Q: What are the two sequences?

A: The target is a nucleoplasmin-like domain-containing protein from Papaver nudicaule, possibly just one domain of it: MAFWSIELEPDKPFTHRFDKALGRLHISQATLGKGIIFSDYDDIRRYDKECVVQCIVGDKGPFTLCTMRLDSQKHRVSLDIEFEEEDVDVVFIVNGNRYVHLTGYYLGNNHHTEGNVPRYNFS

The starting design is a 79-residue minibinder: NELDAEFEEELRVNIIKGFFEFSELISPEERRQALRDLLSSPQFKNLSVEQLKSLFRRAGEEQPQYAKLVEEFIKIIEQ

Modelled complex:
């Protein structure tokens, strides 16, 4: 098993590629992060805007994983999400004005030997 | 900016909480290497020993069920 975490930037899709050596990904939480540096068109005072975390699994989706708001004190949301389809990429998307950090771990069921140390991957 | 710094600290604490959950699934021997990998990651790699200890203590106060893990990790961090 290996610990996994990724920082998602708003409106910048992140593709998670399946790796047989690591096995299926389990996502255990989402955490609200820092605000983005705003553009001239974006309303930087969208304090009430929700951050919507979505994924696309292969050609299916988008699926909403959670919503988060700074002013609701929901800065950490527990998740229990696994992707059962092997050989399928998962695209993560945040719609909102803040970064979102996903935390989880690889199940490592492709490892048949005891004592393998989980690897930690960040982007 | 102090608001950004406060959210970065909260983010780090919340990552550590997820790491505690993971740590319960692996052996004590595996925990040492998993911790070193975490501390080499972008969110933690530039933090001092005292900053790291403070974060792990705060995470443990918010999740007391992991108090023994916190003691184990702080001992490793101090080395």
């Amino acid at each position: 098993m290996a610990f996994w975490s990724i920082e998602l930037e708003p409106d910048k899709p992140f593709t998670h590629r399946f790796d047989k050596a690591l096995g299926r990904l389990h996502i255990s939480q989402a955490t609200l992060g820092k605000g983005i540096i705003f553009s001239d068109y974006d309303d930087i005072r969208r304090y009430d805007k929700e951050c919507v975390v979505q994924c696309i699994v292969g050609d299916k989706g988008p699926f909403t994983l959670c919503t988060m708001r700074l002013d609701s004190q929901k800065h950490r949301v527990s998740l229990d999400i696994e992707f059962e389809e092997e050989d399928v990429d998962v695209v993560f998307i945040v719609n909102g004005n803040r970064y979102v950090h996903l935390t989880g771990y690889y199940l490592g069921n492709n490892h048949h030997t005891e004592g393998n140390v989980p690897r930690y991957n960040f982007s | 900016n102090e608001l950004d710094a406060e959210f970065e600290e909260e983010l780090r604490v919340n990552i550590i909480k997820g790491f505690f959950e993971f740590s319960e699934l692996i052996s004590p021997e595996e925990r040492r290497q998993a911790l070193r990998d975490l501390l080499s990651s972008p969110q933690f790699k530039n933090l001092s020993v005292e900053q790291l200890k403070s974060l792990f203590r705060r995470a443990g106060e918010e999740q007391p069920q992991y108090a023994k893990l916190v003691e184990e990790f702080i001992k490793i961090i101090e080395q």

Q: Where does the binder sit?

A: Mainly its first helix lies across the target's strands. At one end of the site, binder Phe7 and Glu10 meet target Leu70, His75 and Arg98. In the middle, binder Asn14 meets target Gln29, Thr31 and Arg76. At the other end, binder Phe19, Phe22, Leu25 and Leu38 gather around target Phe3 and Tyr105. All structures and binding outcomes here are computed from models, not measured.

Q: Is the E30Q mutant predicted to be an upgrade or a downgrade for binding?

A: Neither; a sideways move. Position 30, in the binder's second helix, makes no steady target contact as glutamate or glutamine, so its charge seems to matter little. The starting design remains the current lead.

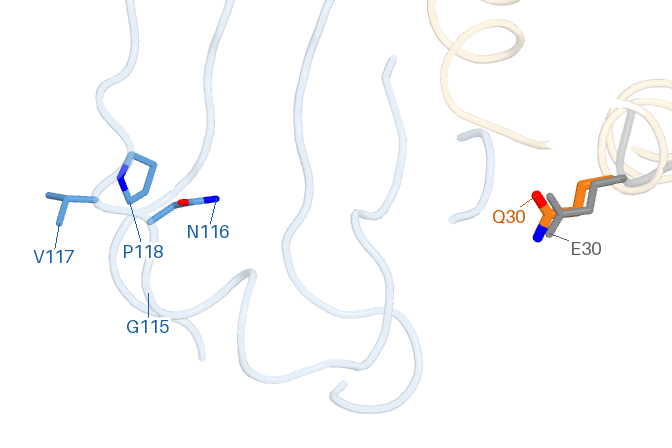
E30Q near target Asn116, Val117 and Pro118, with the old side chain gray, the new one orange and target residues blue. Each close-up shows one of several predicted models, with close polar atoms joined by dashes; some don't hold up in repeat predictions, and the text doesn't count them.

Q: Do I15R and E21M together strengthen the binder's hold?

A: No, predicted binding gets far weaker, and both are dropped. In the first helix, Ile15 packs against target Phe3, while Glu21 only grazes target Ser28. The mutant has no reliable bound model. A charge beside the Phe3 ring may be costly, but the two changes cannot be separated.

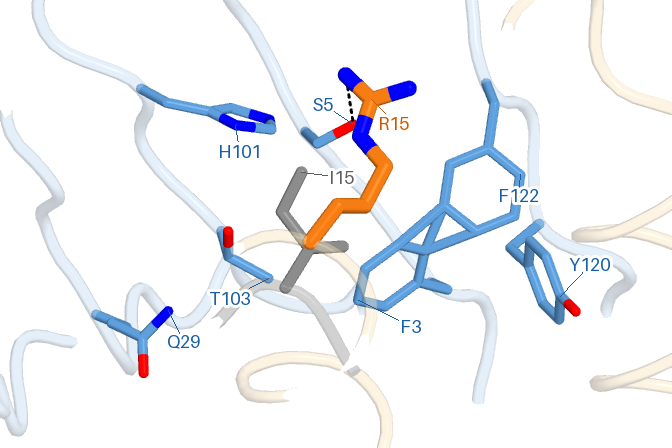
I15R with target Phe3, Gln29, His101 and Thr103.

Q: What does L38F do to the interaction?

A: It tightens the predicted interaction, and this mutant becomes the current lead. Both side chains reach from the second helix to target Phe3, though binder Ile15 now loses its contact with that ring. Phenylalanine may fit this hydrophobic patch better, but the contacts alone do not explain the gain.

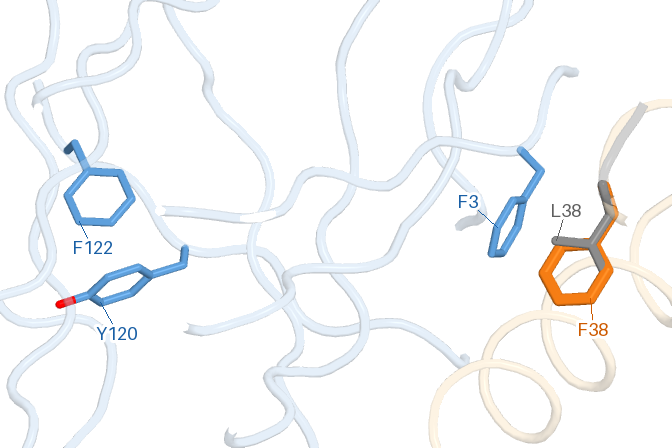
L38F with target Phe3, Tyr120 and Phe122.

Q: With G18Q and L25R, does the binder become less sticky?

A: Yes, it is predicted to be far less sticky, so neither is kept. Gly18 just brushes target Phe3, Gln29 and Thr103, whereas Gln18 presses against them and hydrogen-bonds to target Ser28. Arg25 keeps the leucine's contacts with target Met1 and Tyr105, but brings charge to a greasy spot. Binder Asn14 gains a hydrogen bond to target Arg76 while losing its backbone bond to Gln29 and its packing against Thr31. The larger residue at 18 may be displacing the helix.

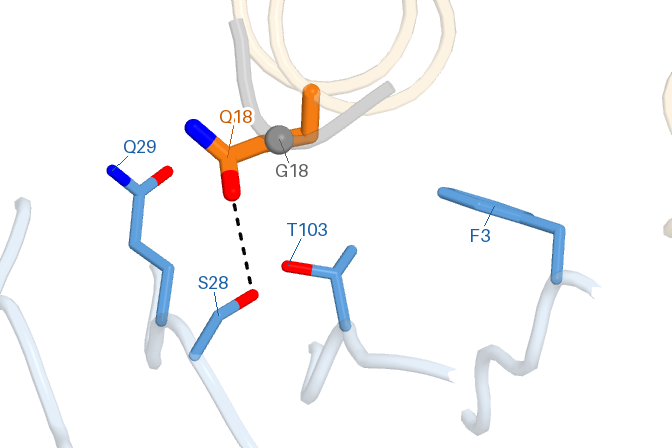
G18Q with target Phe3, Ser28, Gln29 and Thr103.

Q: Do N14S and K17D improve recognition of the target?

A: No, predicted recognition worsens, and the current lead stands. Ser14 keeps the asparagine's backbone hydrogen bond to target Gln29 and its contacts with Thr31 and Arg76. Asp17 lies against target Arg76 as the lysine does and adds a salt bridge, while binder Phe7 loses touch with target Leu32. The favorable charge pair is evidently not enough, and the cause of the loss is unclear.

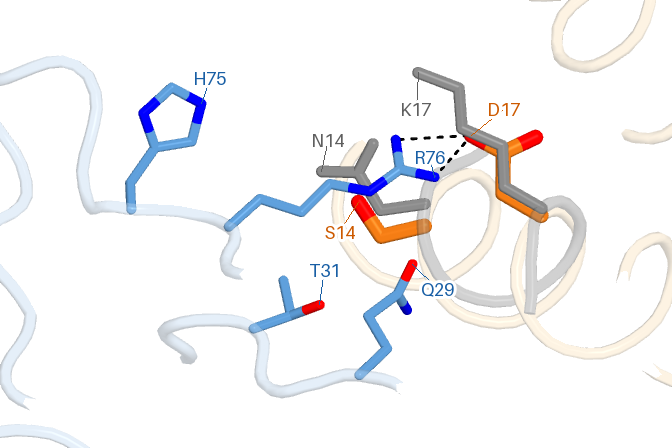
N14S and K17D with target Gln29, Thr31, His75 and Arg76.

Q: Is the mutant with F7Q and N14Q an upgrade or a downgrade?

A: A predicted downgrade, so it is set aside. Phe7, early in the first helix, rests against target Leu32, Gly33 and His75; Gln7 trades that for a hydrogen bond to target Arg98. Gln14 keeps the asparagine's contacts and adds a hydrogen bond to target Arg76. Binder Lys17 and Gln43 lose their packing against target Arg76 and His101, respectively. The new polar bonds probably fail to repay the lost packing.

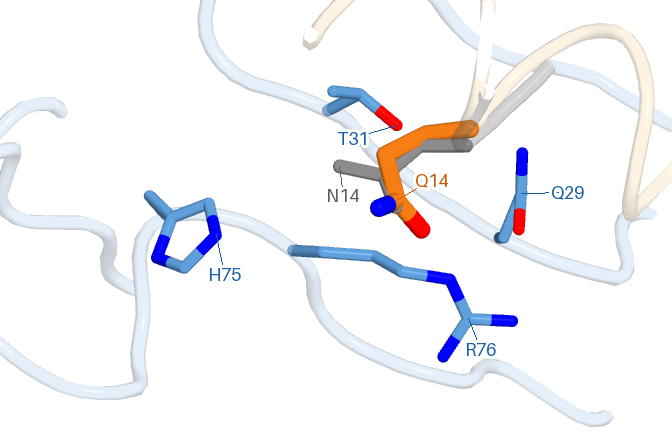
N14Q with target Gln29, Thr31, His75 and Arg76.

Q: Do F7L and F22Y strengthen the hold on the target?

A: No, predicted binding stays roughly where it is, and the current lead is retained. Leu7 touches target Leu70 in place of the phenylalanine's partners. Tyr22 preserves the packing against target Met1, Ala2, Phe3 and Tyr105, and its hydroxyl allows a hydrogen bond to the Met1 backbone. Both changes appear tolerated, though they could offset each other.

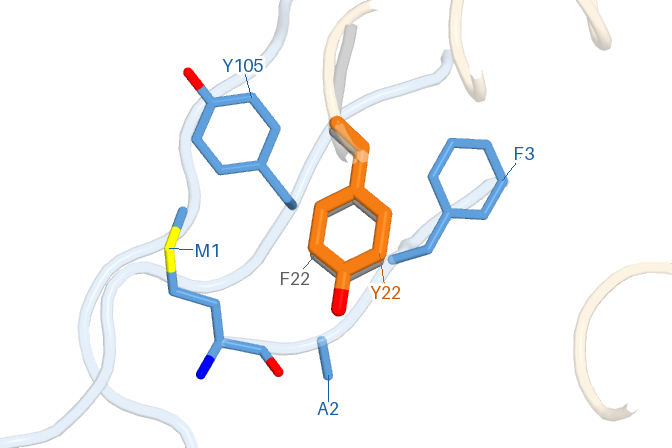
F22Y with target Met1, Ala2, Phe3 and Tyr105.

Q: What do F19H and E21G do to the interaction?

A: They loosen the predicted interaction greatly and are discarded. No dependable pose emerges. Histidine puts a more polar ring where binder Phe19 meets target Phe3. Glycine removes only a faint contact with target Ser28, but tends to destabilize helices. Either could be responsible.

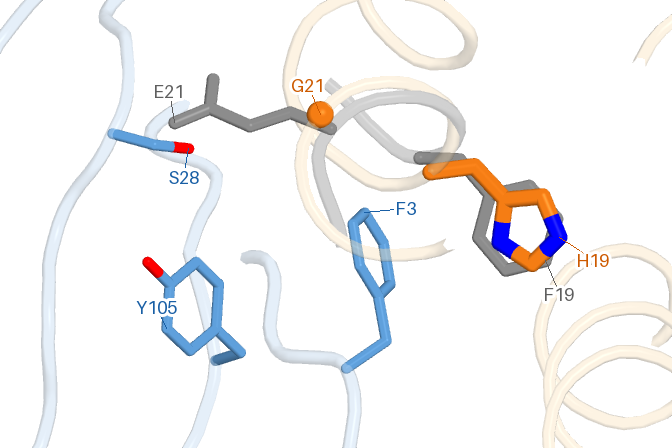
E21G and F19H, laid onto the earlier design's pose, with target Phe3, Ser28 and Tyr105.

Q: Does F22L make the binder less sticky?

A: Yes, far less sticky in the prediction, and Phe22 stays. Its ring fits among target Met1, Ala2, Phe3 and Tyr105, whereas the leucine mutant finds no convincing placement. Since this is a lone change, it suggests that the spot needs a flat ring as well as hydrophobicity.

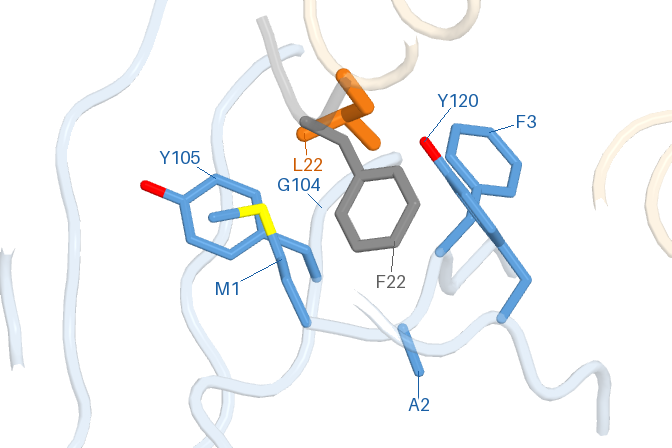
F22L with target Met1, Ala2, Phe3 and Tyr105.

Q: Do D4E and L11A improve recognition?

A: Yes, predicted recognition improves, making this the current lead. Asp4 has no steady partner, but the longer Glu4 forms a salt bridge with target Arg98. Leu11 packs against target Thr31, Gly33 and His101, while Ala11 only skims Thr31, Leu32 and Gly33. Binder Phe7 also loses contact with target Gly33. The salt bridge may help, or the small, helix-friendly alanine may ease the fit; neither is tested alone.

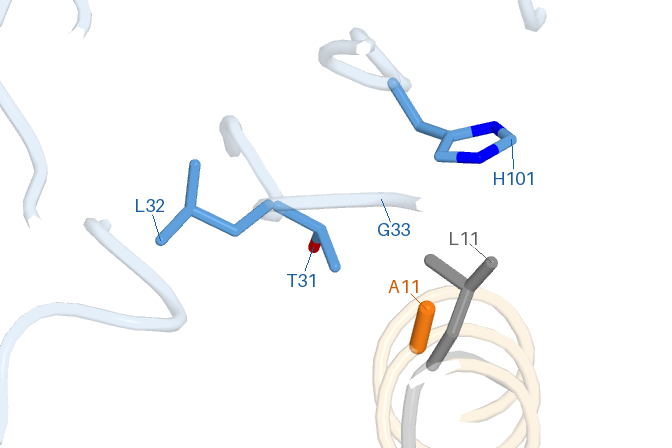
L11A with target Thr31, Leu32, Gly33 and His101.

Q: Is I15M an upgrade or a downgrade?

A: A downgrade in predicted binding, so Ile15 stays. Both residues lie against target His101, and binder Gly18 even gains a backbone hydrogen bond to target Gln29. The contacts do not account for the loss, though flexible methionine may cost more to hold in place.

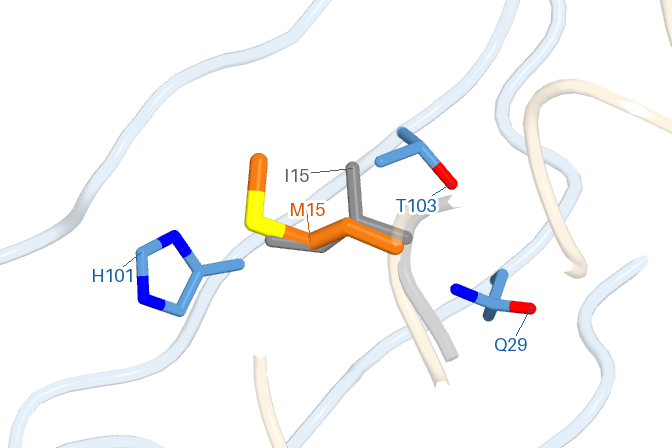
I15M with target Gln29, His101 and Thr103.

Q: Do E21H and F22Q strengthen the binder's grip?

A: No, predicted binding becomes far weaker, with no trustworthy pose, and neither is adopted. Glu21 hardly reaches target Ser28, but Phe22 is nestled among target Met1, Ala2, Phe3 and Tyr105. Given F22L, losing that ring is the likelier cause, although His21 may contribute.

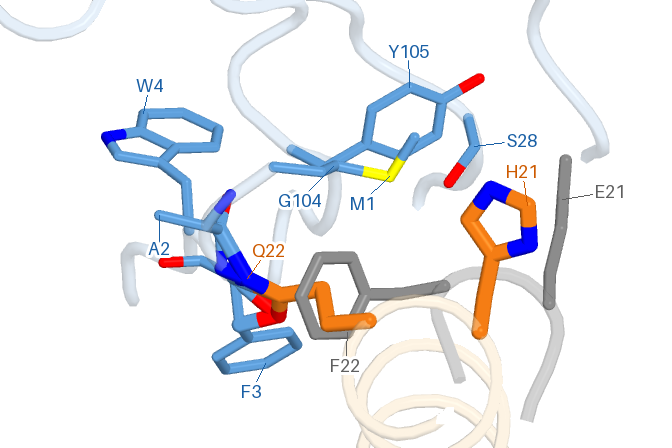
F22Q and E21H with target Met1, Ala2, Phe3, Ser28 and Tyr105.

Q: What does F38V do to the interaction?

A: Nothing notable; the predicted interaction holds, and the current lead keeps Phe38. Valine still touches target Phe3 and also meets Tyr120. Elsewhere, binder Leu3 gains contact with target Ile44, while binder Phe7 loses target His75. A ring at 38 therefore seems unnecessary, and size alone is unlikely to explain the gain from L38F.

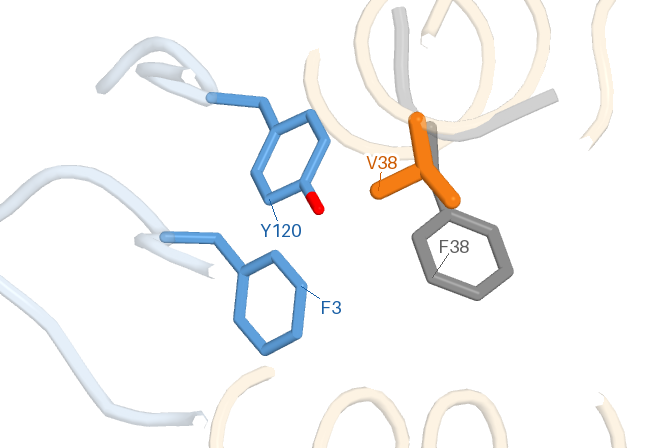
F38V with target Phe3 and Tyr120.

Q: Does E24D make the binder less sticky?

A: No, it is predicted to be about equally sticky, and Glu24 stays. Neither acid makes a lasting target contact from this first-helix position, so the shortening probably goes unfelt.

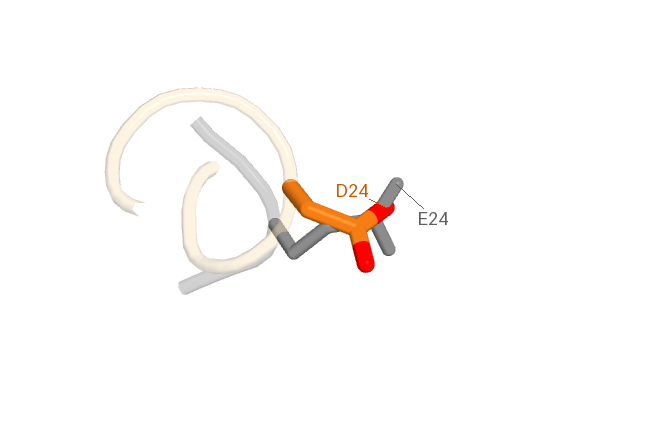
E24D, with no target residue close enough to be drawn.

Q: Do E8D and K17Y improve recognition?

A: No, recognition is predicted to worsen, and both are left behind. Glu8 lies against target Lys34, which the shorter Asp8 scarcely reaches. Tyr17 packs against target Arg76 just as the lysine does. Lost reach at 8 is a plausible cause, but both mutants replacing Lys17 fare worse, so that position may matter too.

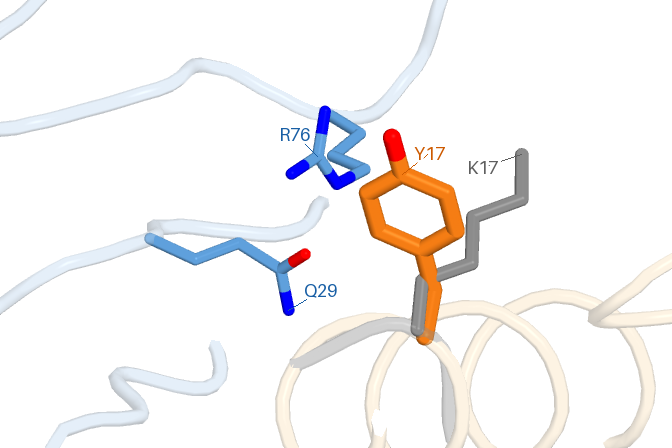
K17Y with target Gln29 and Arg76.

Q: Is F22W an upgrade or a downgrade?

A: A large predicted downgrade, so Phe22 remains. Tryptophan touches the same target residues, Met1, Ala2, Phe3 and Tyr105, leaving the contacts no guide. With tyrosine apparently tolerated and leucine not, the space seems shaped for a single six-membered ring.

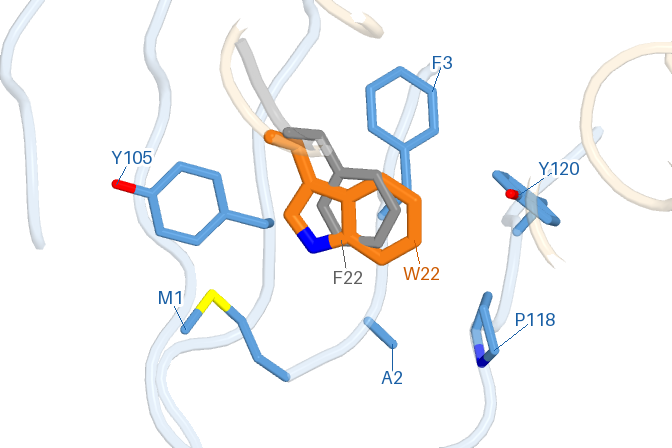
F22W with target Met1, Ala2, Phe3 and Tyr105.

Q: Do F7Y and E10R strengthen the hold on the target?

A: Yes, they strengthen predicted binding, and this becomes the current lead. Phe7 touches target Leu70, His75 and Arg98, while Tyr7 keeps only Leu70. Arg10 retains the glutamate's packing and hydrogen bond with target His75 and adds a bond to the Leu70 backbone. Binder Asn14 gains hydrogen bonds to target Thr31 and His75, although binder Lys17 now sits near the like charge of target Arg76. The richer polar network may explain the gain, but credit belongs to the pair.

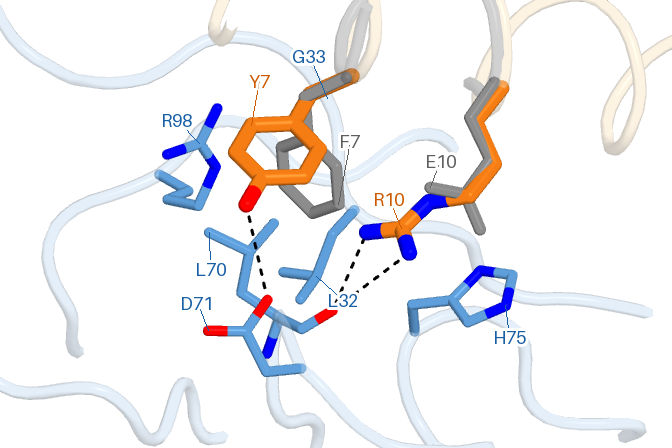
F7Y and E10R with target Leu70, Asp71, His75 and Arg98.

Q: What does I26F do to the interaction?

A: It loosens the predicted interaction sharply and is not kept. Ile26, in the loop after the first helix, only brushes target Met1. Phenylalanine packs against it, but distant binder Glu4 loses a hydrogen bond to the backbone of target Gly35. The extra bulk may shift how the whole helix sits.

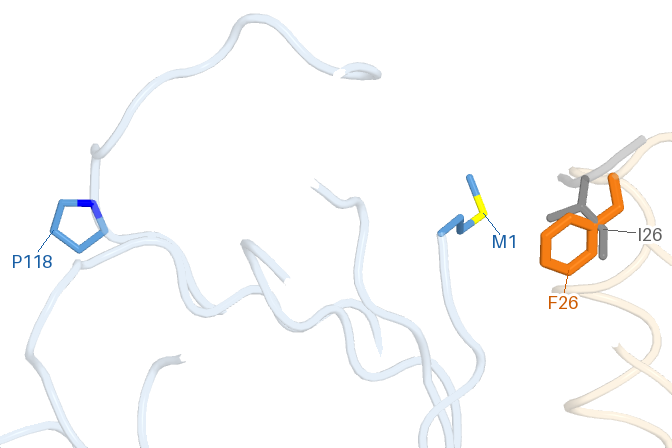
I26F with target Met1 and Pro118.

Q: Which design comes out best overall?

A: The one combining D4E, F7Y, E10R, L11A and L38F. It has a confidently modelled interface and is predicted to bind far better than the start: NELEAEYEERARVNIIKGFFEFSELISPEERRQALRDFLSSPQFKNLSVEQLKSLFRRAGEEQPQYAKLVEEFIKIIEQ

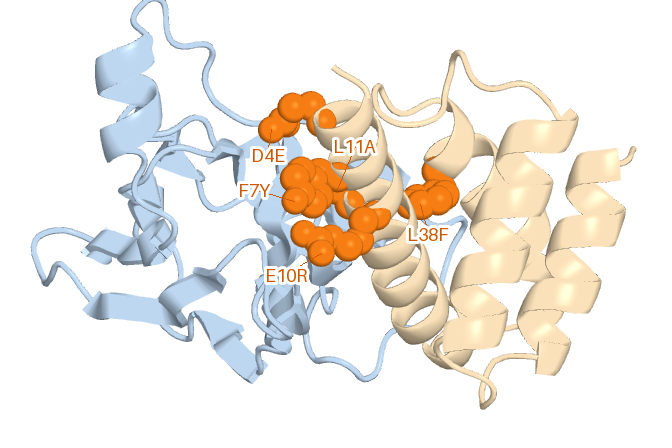
The final complex, with the target pale blue, the binder pale orange and side chains that differ from the start as orange spheres.

Q: What does this target want from a binder?

A: The predictions favor a hydrophobic cluster around target Phe3 and Tyr105. Binder position 22 is the most clearly demanding, preferring phenylalanine or perhaps tyrosine. Phe19 and Leu25 flank it, and phenylalanine or valine serves at 38. In the middle, they favor Ile15 against target His101 and Thr103, Asn14 bonding to target Gln29, Thr31 and His75, and probably small residues at 11 and 18.

At the other end, they favor long charged side chains: Glu4 reaching target Arg98, Glu8 beside target Lys34, and Arg10 bonding to target His75 and the Leu70 backbone, with Tyr7 against Leu70. Many of these preferences rest on paired changes and are tentative.

The predictions argue against leucine or tryptophan at 22, methionine at 15, phenylalanine at 26, and probably polar replacements within the hydrophobic cluster. An added hydrogen bond or salt bridge does not guarantee a predicted gain, and conservative changes at 24 and 30, which lack steady target contacts, make little difference.